Scientist: The target is bacterial dTDP-4-dehydrorhamnose 3,5-epimerase.

Target sequence: MEEITPKLFKGGLAVDDRGSVSFVNDFDFSGEKIRRFYSIENHNKGFIRAWHGHKIESKYVIATKGASLVCCVKIDNWENPSKQAKVWRFVLSDKSPSILFIPEGYANGHMSLNENTQIMVFSNKTLQEGLNDDIRFESHYWDPWKVEER

Starting minibinder: SLIARLKEEFERAESAEERERLFQQAQQEIQQAIQELEEEAKEEMKGADEEEAKEIEEELDEQAFQLAALLLAMYFGLKNGGNMTVYNPNLLN

This is the structural model for those sequences.
Amino acid sequence: MEEITPKLFKGGLAVDDRGSVSFVNDFDFSGEKIRRFYSIENHNKGFIRAWHGHKIESKYVIATKGASLVCCVKIDNWENPSKQAKVWRFVLSDKSPSILFIPEGYANGHMSLNENTQIMVFSNKTLQEGLNDDIRFESHYWDPWKVEER
Amino acid sequence: SLIARLKEEFERAESAEERERLFQQAQQEIQQAIQELEEEAKEEMKGADEEEAKEIEEELDEQAFQLAALLLAMYFGLKNGGNMTVYNPNLLN
């Protein structure tokens, strides 16, 4: 059984003369199921929005202002997920454009690394479908939010 | 079309402030357009067989993709002084 994992599409500047797609590092949105998008703005550095679990919703995430730490965890047991699960950590920044794909079956969360951050999220589910597929866990259930200096 | 109009308006903008206003406007218009496409597809699926429903969904996917791609292009245009060219996919295939 092959498992789908989060994928980071790292960016650059390019010209796409075949269509209206302008994406990061040969990222091709064509054929993707996009049903809604939204933006989340956080005013304060260190502000956390987590954890949002989705059994069938997948997401593409881009930082449009400042930088955000975006994390995701594959959920093994929706009633009592393992606290030992791998926590994927991605730093997204408007100064180094990249797009993060978070597959279905994962919980996600993010923390602002700057004042006045914004992320934009594209989803394969409508708002109503997303409301019916939102399983919440406490924001420190997995606790990747501490930045340790070395 | 909506895509053509938004592209033309964005390309004609002469200041970062106008581009930002147009980007915010486009978010609202594109959000509404995707919602309308979904509602139209849902209505068309009433009475559609399985093959017809798949074709309707594929058309919705393509149209929503075009709108989302424009929105991303406009965002990168804000960063590049109005140039909406963000990435040139690999031309060797």
């Amino acid at each position: 059984m092959e498992e789908i994992t989060p994928k980071l599409f790292k960016g650059g500047l390019a010209v796409d003369d075949r269509g209206s797609v302008s994406f990061v590092n040969d990222f091709d949105f064509s054929g993707e199921k996009i049903r809604r998008f939204y933006s989340i703005e956080n005013h304060n550095k260190g502000f956390i929005r987590a954890w949002h679990g989705h059994k069938i919703e997948s997401k593409y995430v881009i930082a449009t202002k400042g930088a955000s730490l975006v994390c995701c965890v594959k959920i093994d047991n929706w009633e009592n997920p393992s606290k030992q699960a791998k926590v994927w950590r991605f730093v997204l920044s408007d100064k180094s454009p990249s797009i993060l794909f978070i597959p279905e079956g994962y919980a996600n969360g993010h923390m602002s690394l700057n004042e006045n951050t914004q992320i934009m999220v594209f989803s394969n589910k409508t708002l109503q479908e997303g409301l019916n597929d939102d399983i919440r866990f406490e924001s420190h259930y997995w606790d990747p939010w501490k930045v340790e200096e070395r | 079309s909506l895509i053509a109009r938004l592209k033309e308006e964005f390309e004609r903008a002469e200041s970062a402030e106008e581009r930002e206003r147009l980007f915010q406007q486009a978010q609202q218009e594109i959000q509404q357009a995707i919602q309308e496409l979904e509602e139209e597809a849902k209505e068309e699926m009433k009475g559609a067989d399985e093959e017809e429903a798949k074709e309707i969904e594929e058309e919705l996917d393509e149209q929503a993709f075009q709108l989302a791609a424009l929105l991303l292009a406009m965002y990168f245009g804000l960063k590049n002084g109005g140039n909406m060219t963000v990435y040139n996919p690999n031309l060797l295939n």

All structures, and all verdicts on whether binding rises, falls or holds steady, are computed rather than measured.

The binder's Asn80, in helix 3, has no steady target contact. Tell me what N80W does to affinity.

Colleague: It lowers predicted affinity sharply, and no reliable binding pose emerges. Contacts can't explain that, though there may be too little room for tryptophan.

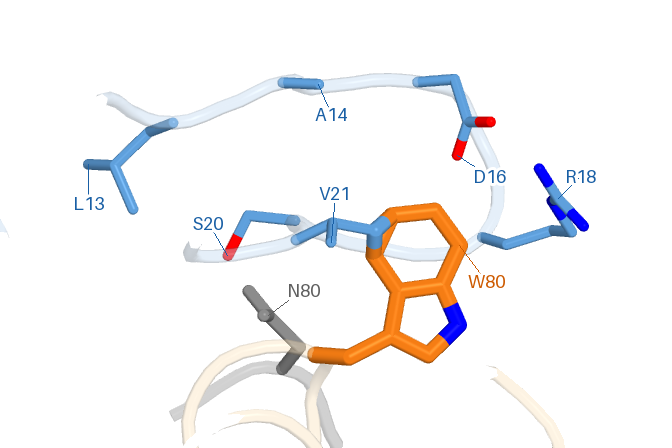
N80W near target Ser20 and Val21, with the old side chain gray, the new one orange and target residues blue. In every panel, a dashed line is a polar contact in that particular model; the discussion ignores those that don't recur across predictions.

Scientist: Binder Phe65 rests on target Phe29 and Ser30, and binder Tyr75 on target Ile62 and Thr64. True or false: F65Y plus Y75P changes binding very little.

Colleague: False; predicted binding collapses, with no convincing pose. Proline tends to break helices, but this pair can't isolate either mutation's effect.

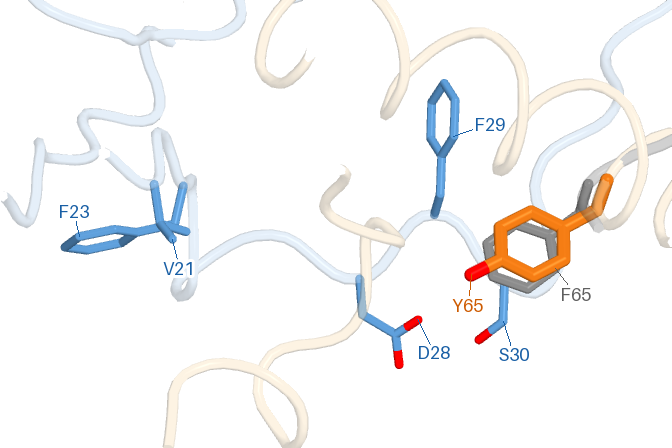
F65Y beside target Phe29 and Ser30.

Scientist: Binder Phe76 lies against target Val24 and Pro97. Would you expect F76M to help engagement?

Colleague: No, it is predicted to hinder it badly, leaving the pose uncertain. Flexible methionine probably can't replace a flat ring on this nonpolar patch.

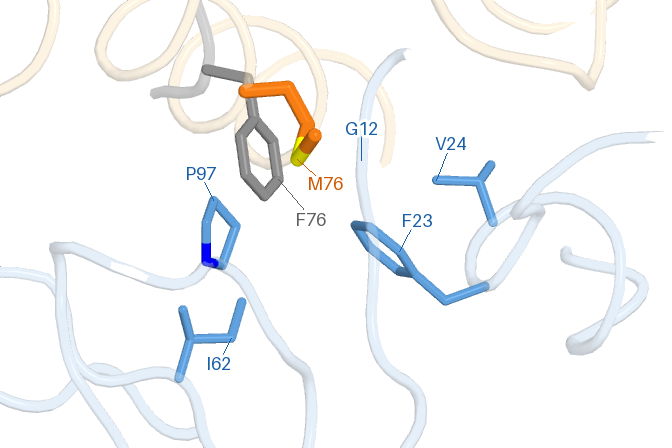
F76M beside target Val24 and Pro97.

Scientist: In helix 2, Gln31 touches target Phe37 and hydrogen-bonds to its backbone. What does Q31M do to affinity?

Colleague: It leaves predicted affinity about level, so the parent sequence stays. Methionine loses the hydrogen bond but still touches Phe37, which may be enough.

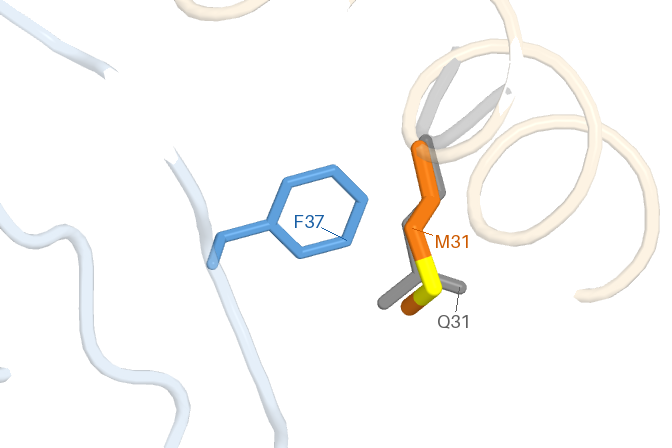
Q31M beside target Phe37.

Scientist: Back to the binder's Phe65, against target Phe29 and Ser30. True or false: F65Y alone makes little difference.

Colleague: False; predicted binding improves, and this becomes the parent sequence. Tyrosine keeps only the Phe29 contact, so the contacts don't explain the gain. It does point to proline as the problem in the earlier pair.

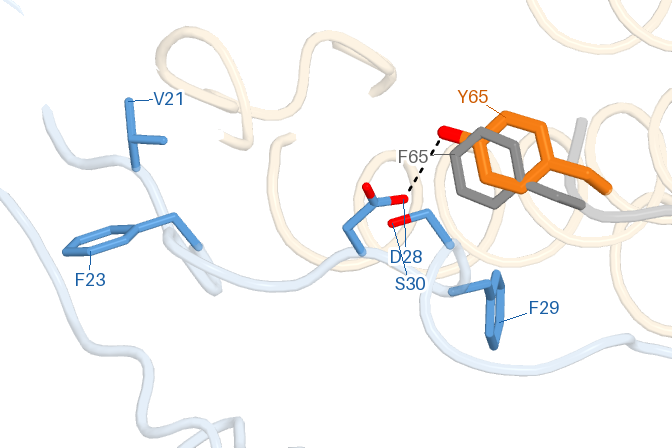
F65Y with target Asp28, Phe29 and Ser30.

Scientist: The binder's Ile34 sits against target Arg35 and Phe37. Should I34Q help?

Colleague: No, modelled binding weakens. Glutamine touches target Arg36 and Phe37 and bonds to the Phe37 backbone, but binder Gln31 loses its own bond there. A hydrophobic side chain seems better suited beside that ring.

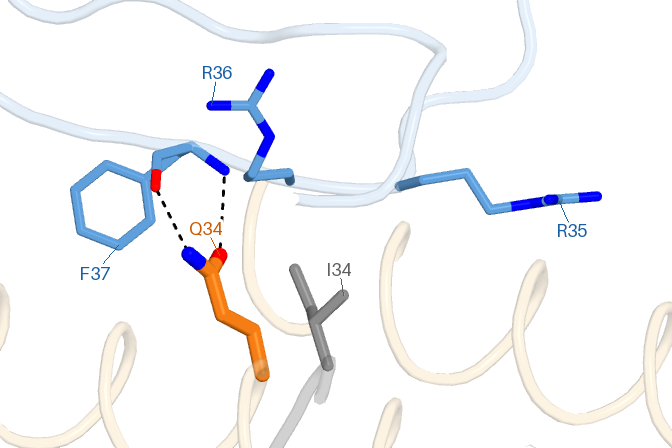
I34Q beside target Arg35, Arg36 and Phe37.

Scientist: Binder Ala64 only grazes the target's Ile34. Tell me how A64L affects affinity.

Colleague: Predicted affinity hardly moves. Leucine reaches target Ile34 and Arg35, while binder Ile34, Glu38 and Leu60 lose their packing against Arg35. It looks like an even trade, and the mutation isn't kept.

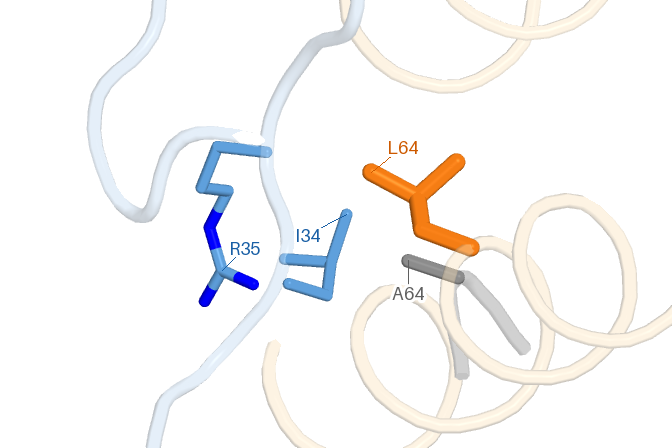
A64L beside target Ile34 and Arg35.

Scientist: Binder Phe76 now covers target Phe23, Val24 and Pro97. True or false: F76Y changes binding very little.

Colleague: True, as predicted, so phenylalanine stays. Tyrosine retains only the Val24 contact, yet a ring of similar size apparently suffices.

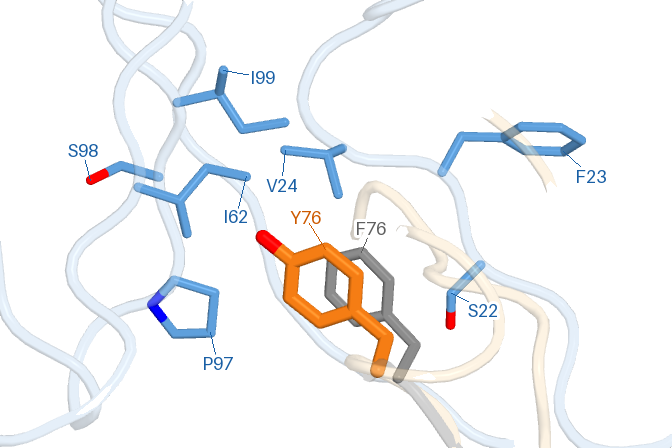
F76Y near target Phe23, Val24 and Pro97.

Scientist: Binder Tyr75 leans on target Ile62 and Thr64. Would you expect Y75S to help?

Colleague: No, predicted binding falls steeply. Serine scarcely reaches target Ile62, Thr64 or Met120, probably leaving bare a surface that the ring covers.

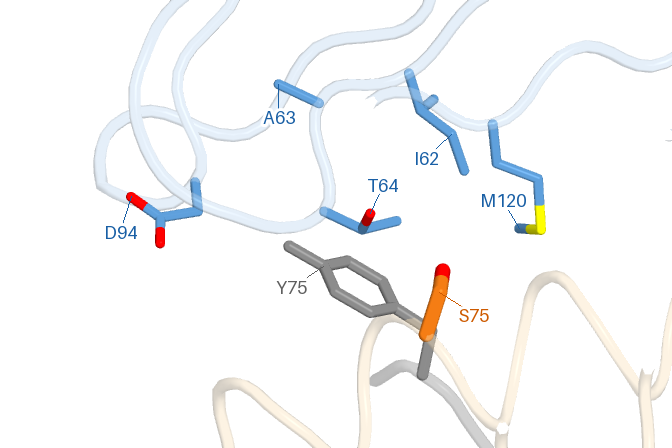
Y75S near target Ile62, Thr64 and Met120.

Scientist: Binder Gln27 touches target Phe37, and binder Leu72 nestles among target Phe27, Phe29, Ile62 and Phe122. What do Q27V and L72I together do?

Colleague: They greatly lower predicted affinity. Valine keeps the Phe37 contact, while isoleucine loses Phe27. Both branch close to the backbone, which helices tend to dislike, but neither can be blamed separately.

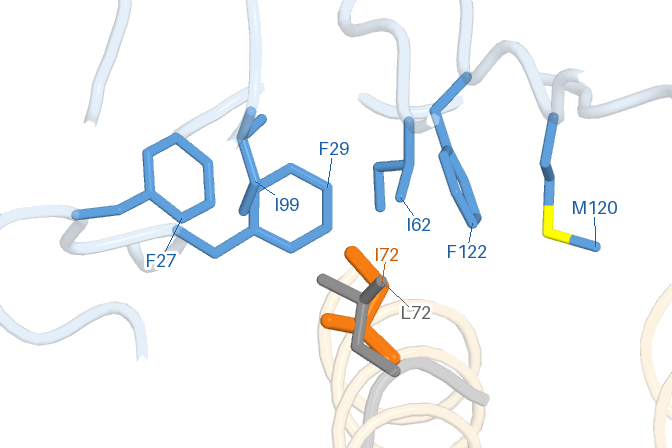
L72I among target Phe27, Phe29, Ile62 and Phe122.

Scientist: In this parent sequence, Asn80 touches target Val21 and Ser22 and hydrogen-bonds to the Ser22 backbone. True or false: N80Q barely changes binding.

Colleague: False; computed binding deteriorates severely. Glutamine keeps the hydrogen bond and the Val21 contact but no longer packs against Ser22. Taken with tryptophan, that suggests a tight limit on length.

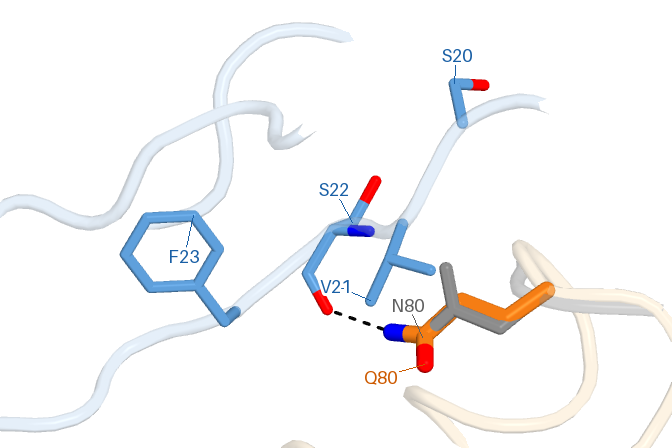
N80Q beside target Val21 and Ser22.

Scientist: Might F76W help, where the binder's phenylalanine meets target Phe23, Val24 and Pro97?

Colleague: No, it is expected to hinder engagement. Tryptophan swaps Phe23 for target Ser22, and binder Tyr75 loses target Ile62. The double ring may be too bulky.

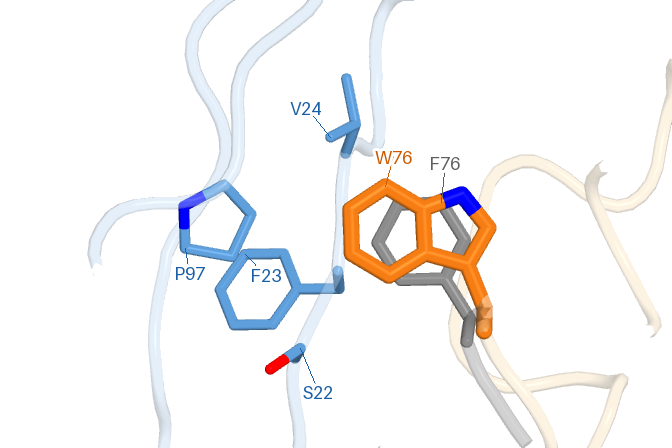
F76W beside target Ser22, Val24 and Pro97.

Scientist: Binder Glu38, in helix 2, lies against target Arg35. Tell me what E38K does to affinity.

Colleague: It cuts predicted affinity drastically. Lysine hydrogen-bonds to the Arg35 backbone, but binder Ile34 loses contact with that arginine. Bringing two positive charges together is a plausible cause.

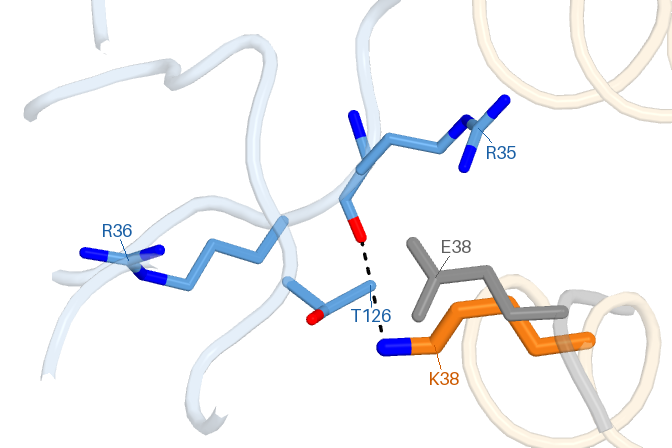
E38K near target Arg35 and Thr126.

Scientist: Again, binder Ala64 just brushes target Ile34. True or false: A64K has little effect.

Colleague: True in the prediction, so it isn't adopted. Lysine rests on target Arg35 and bonds to its backbone, while binder Ile34 and Glu38 lose contact with it. As with leucine, gains and losses seem to cancel.

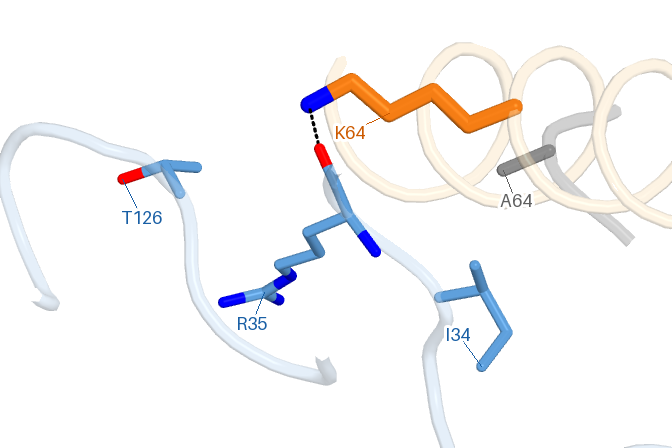
A64K near target Ile34 and Arg35.

Scientist: Would you expect E38N to help, replacing the binder glutamate that touches target Arg35?

Colleague: Yes, it is predicted to help, and it joins F65Y in the parent sequence. Asparagine bonds to the Arg35 backbone and touches target Thr126. Lysine makes that bond too, so being short and neutral probably matters.

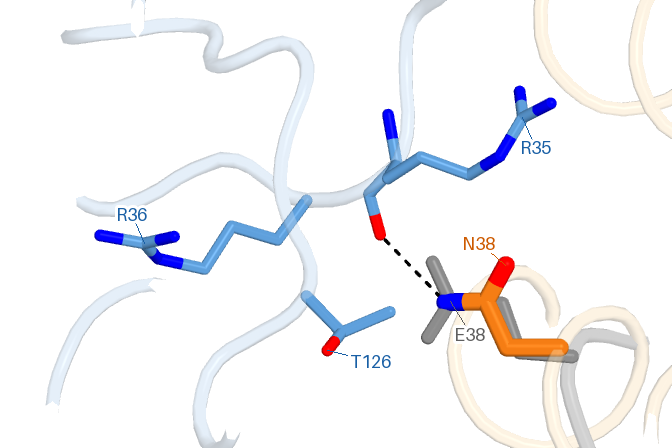
E38N beside target Arg35 and Thr126.

Scientist: Binder Tyr75 still contacts target Ile62 and Thr64, and now bonds to the target's Ala63 backbone. What does Y75S do here?

Colleague: It lowers predicted affinity, though less severely than before. Serine only skims target Thr64 and Met120. Contacts gained elsewhere, including a salt bridge from binder Glu20 to target Lys65, apparently can't replace the ring.

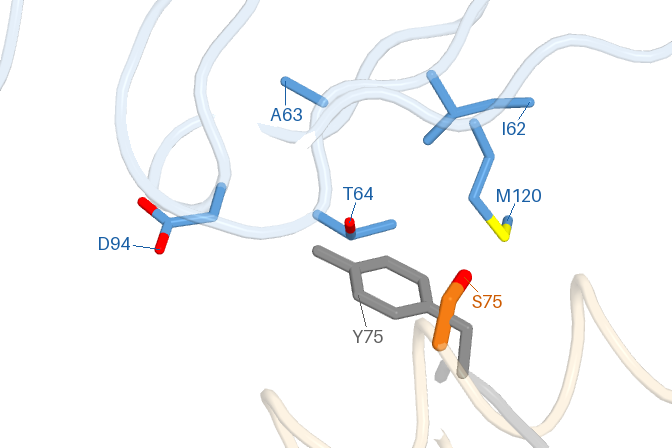
Y75S near target Ala63, Thr64 and Met120.

Scientist: Binder Ala64 hardly reaches target Ile34, and Val86, in a binder loop, touches target Val21. True or false: A64M with V86G changes binding very little.

Colleague: False; predicted binding improves, and both are kept. Methionine lies against target Ile34 and Arg35, while glycine makes a backbone-to-backbone hydrogen bond with target Val24. Extra packing or a more pliable loop could be responsible; the pair doesn't separate them.

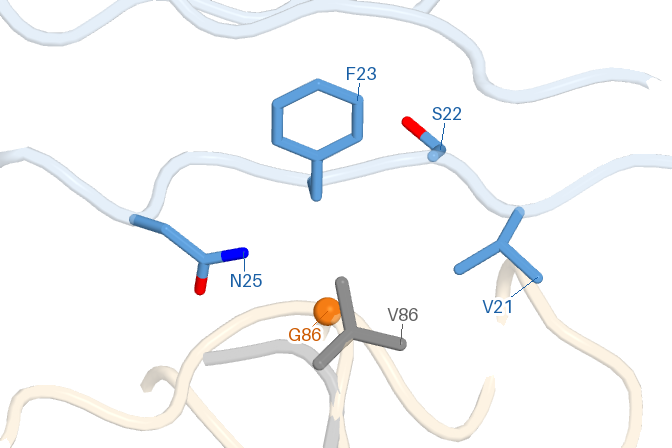
V86G near target Val21, Ser22 and Phe23.

Scientist: Which design comes out best overall?

Colleague: That one, carrying E38N, A64M, F65Y and V86G. It has a confidently modelled interface and is predicted to bind far better than the starting design.

Its sequence: SLIARLKEEFERAESAEERERLFQQAQQEIQQAIQELNEEAKEEMKGADEEEAKEIEEELDEQMYQLAALLLAMYFGLKNGGNMTGYNPNLLN

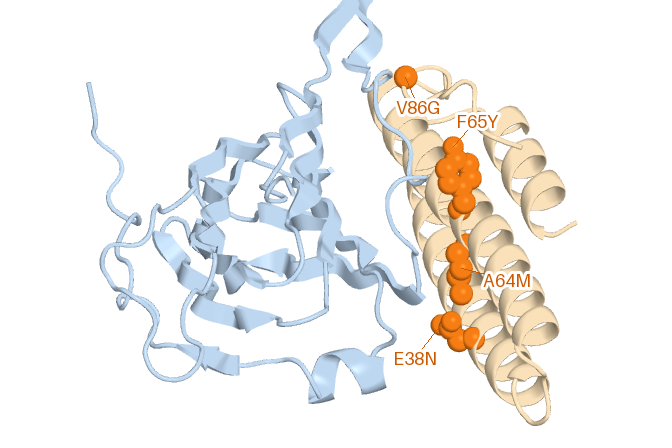
The final complex, with the target pale blue, the binder pale orange and side chains that differ from the start as orange spheres.

Scientist: So what does this target want from a binder?

Colleague: The predictions favor a hydrophobic, ring-rich face on helix 3. Binder Ala68, Leu71 and Leu72 together cover target Phe27, Phe29, Phe37, Met120 and Phe122. Around them, the favored residues are tyrosine at 65 over target Phe29, tyrosine at 75 over target Ile62 and Thr64, and phenylalanine or tyrosine at 76 against target Val24.

On helix 2, they favor isoleucine at 34 against target Phe37, while 31 accepts glutamine or methionine. Short, neutral asparagines at 38 and 80 suit the backbone of target Arg35 and Ser22, respectively. Binder Glu57 and Asp61 form salt bridges with Arg35, though neither is varied. Position 64 tolerates longer side chains, with methionine favored only in combination with glycine at 86.

The predictions argue against lysine at 38, glutamine at 34, lengthening residue 80, serine or probably proline at 75, methionine or tryptophan at 76, and pairing Q27V with L72I.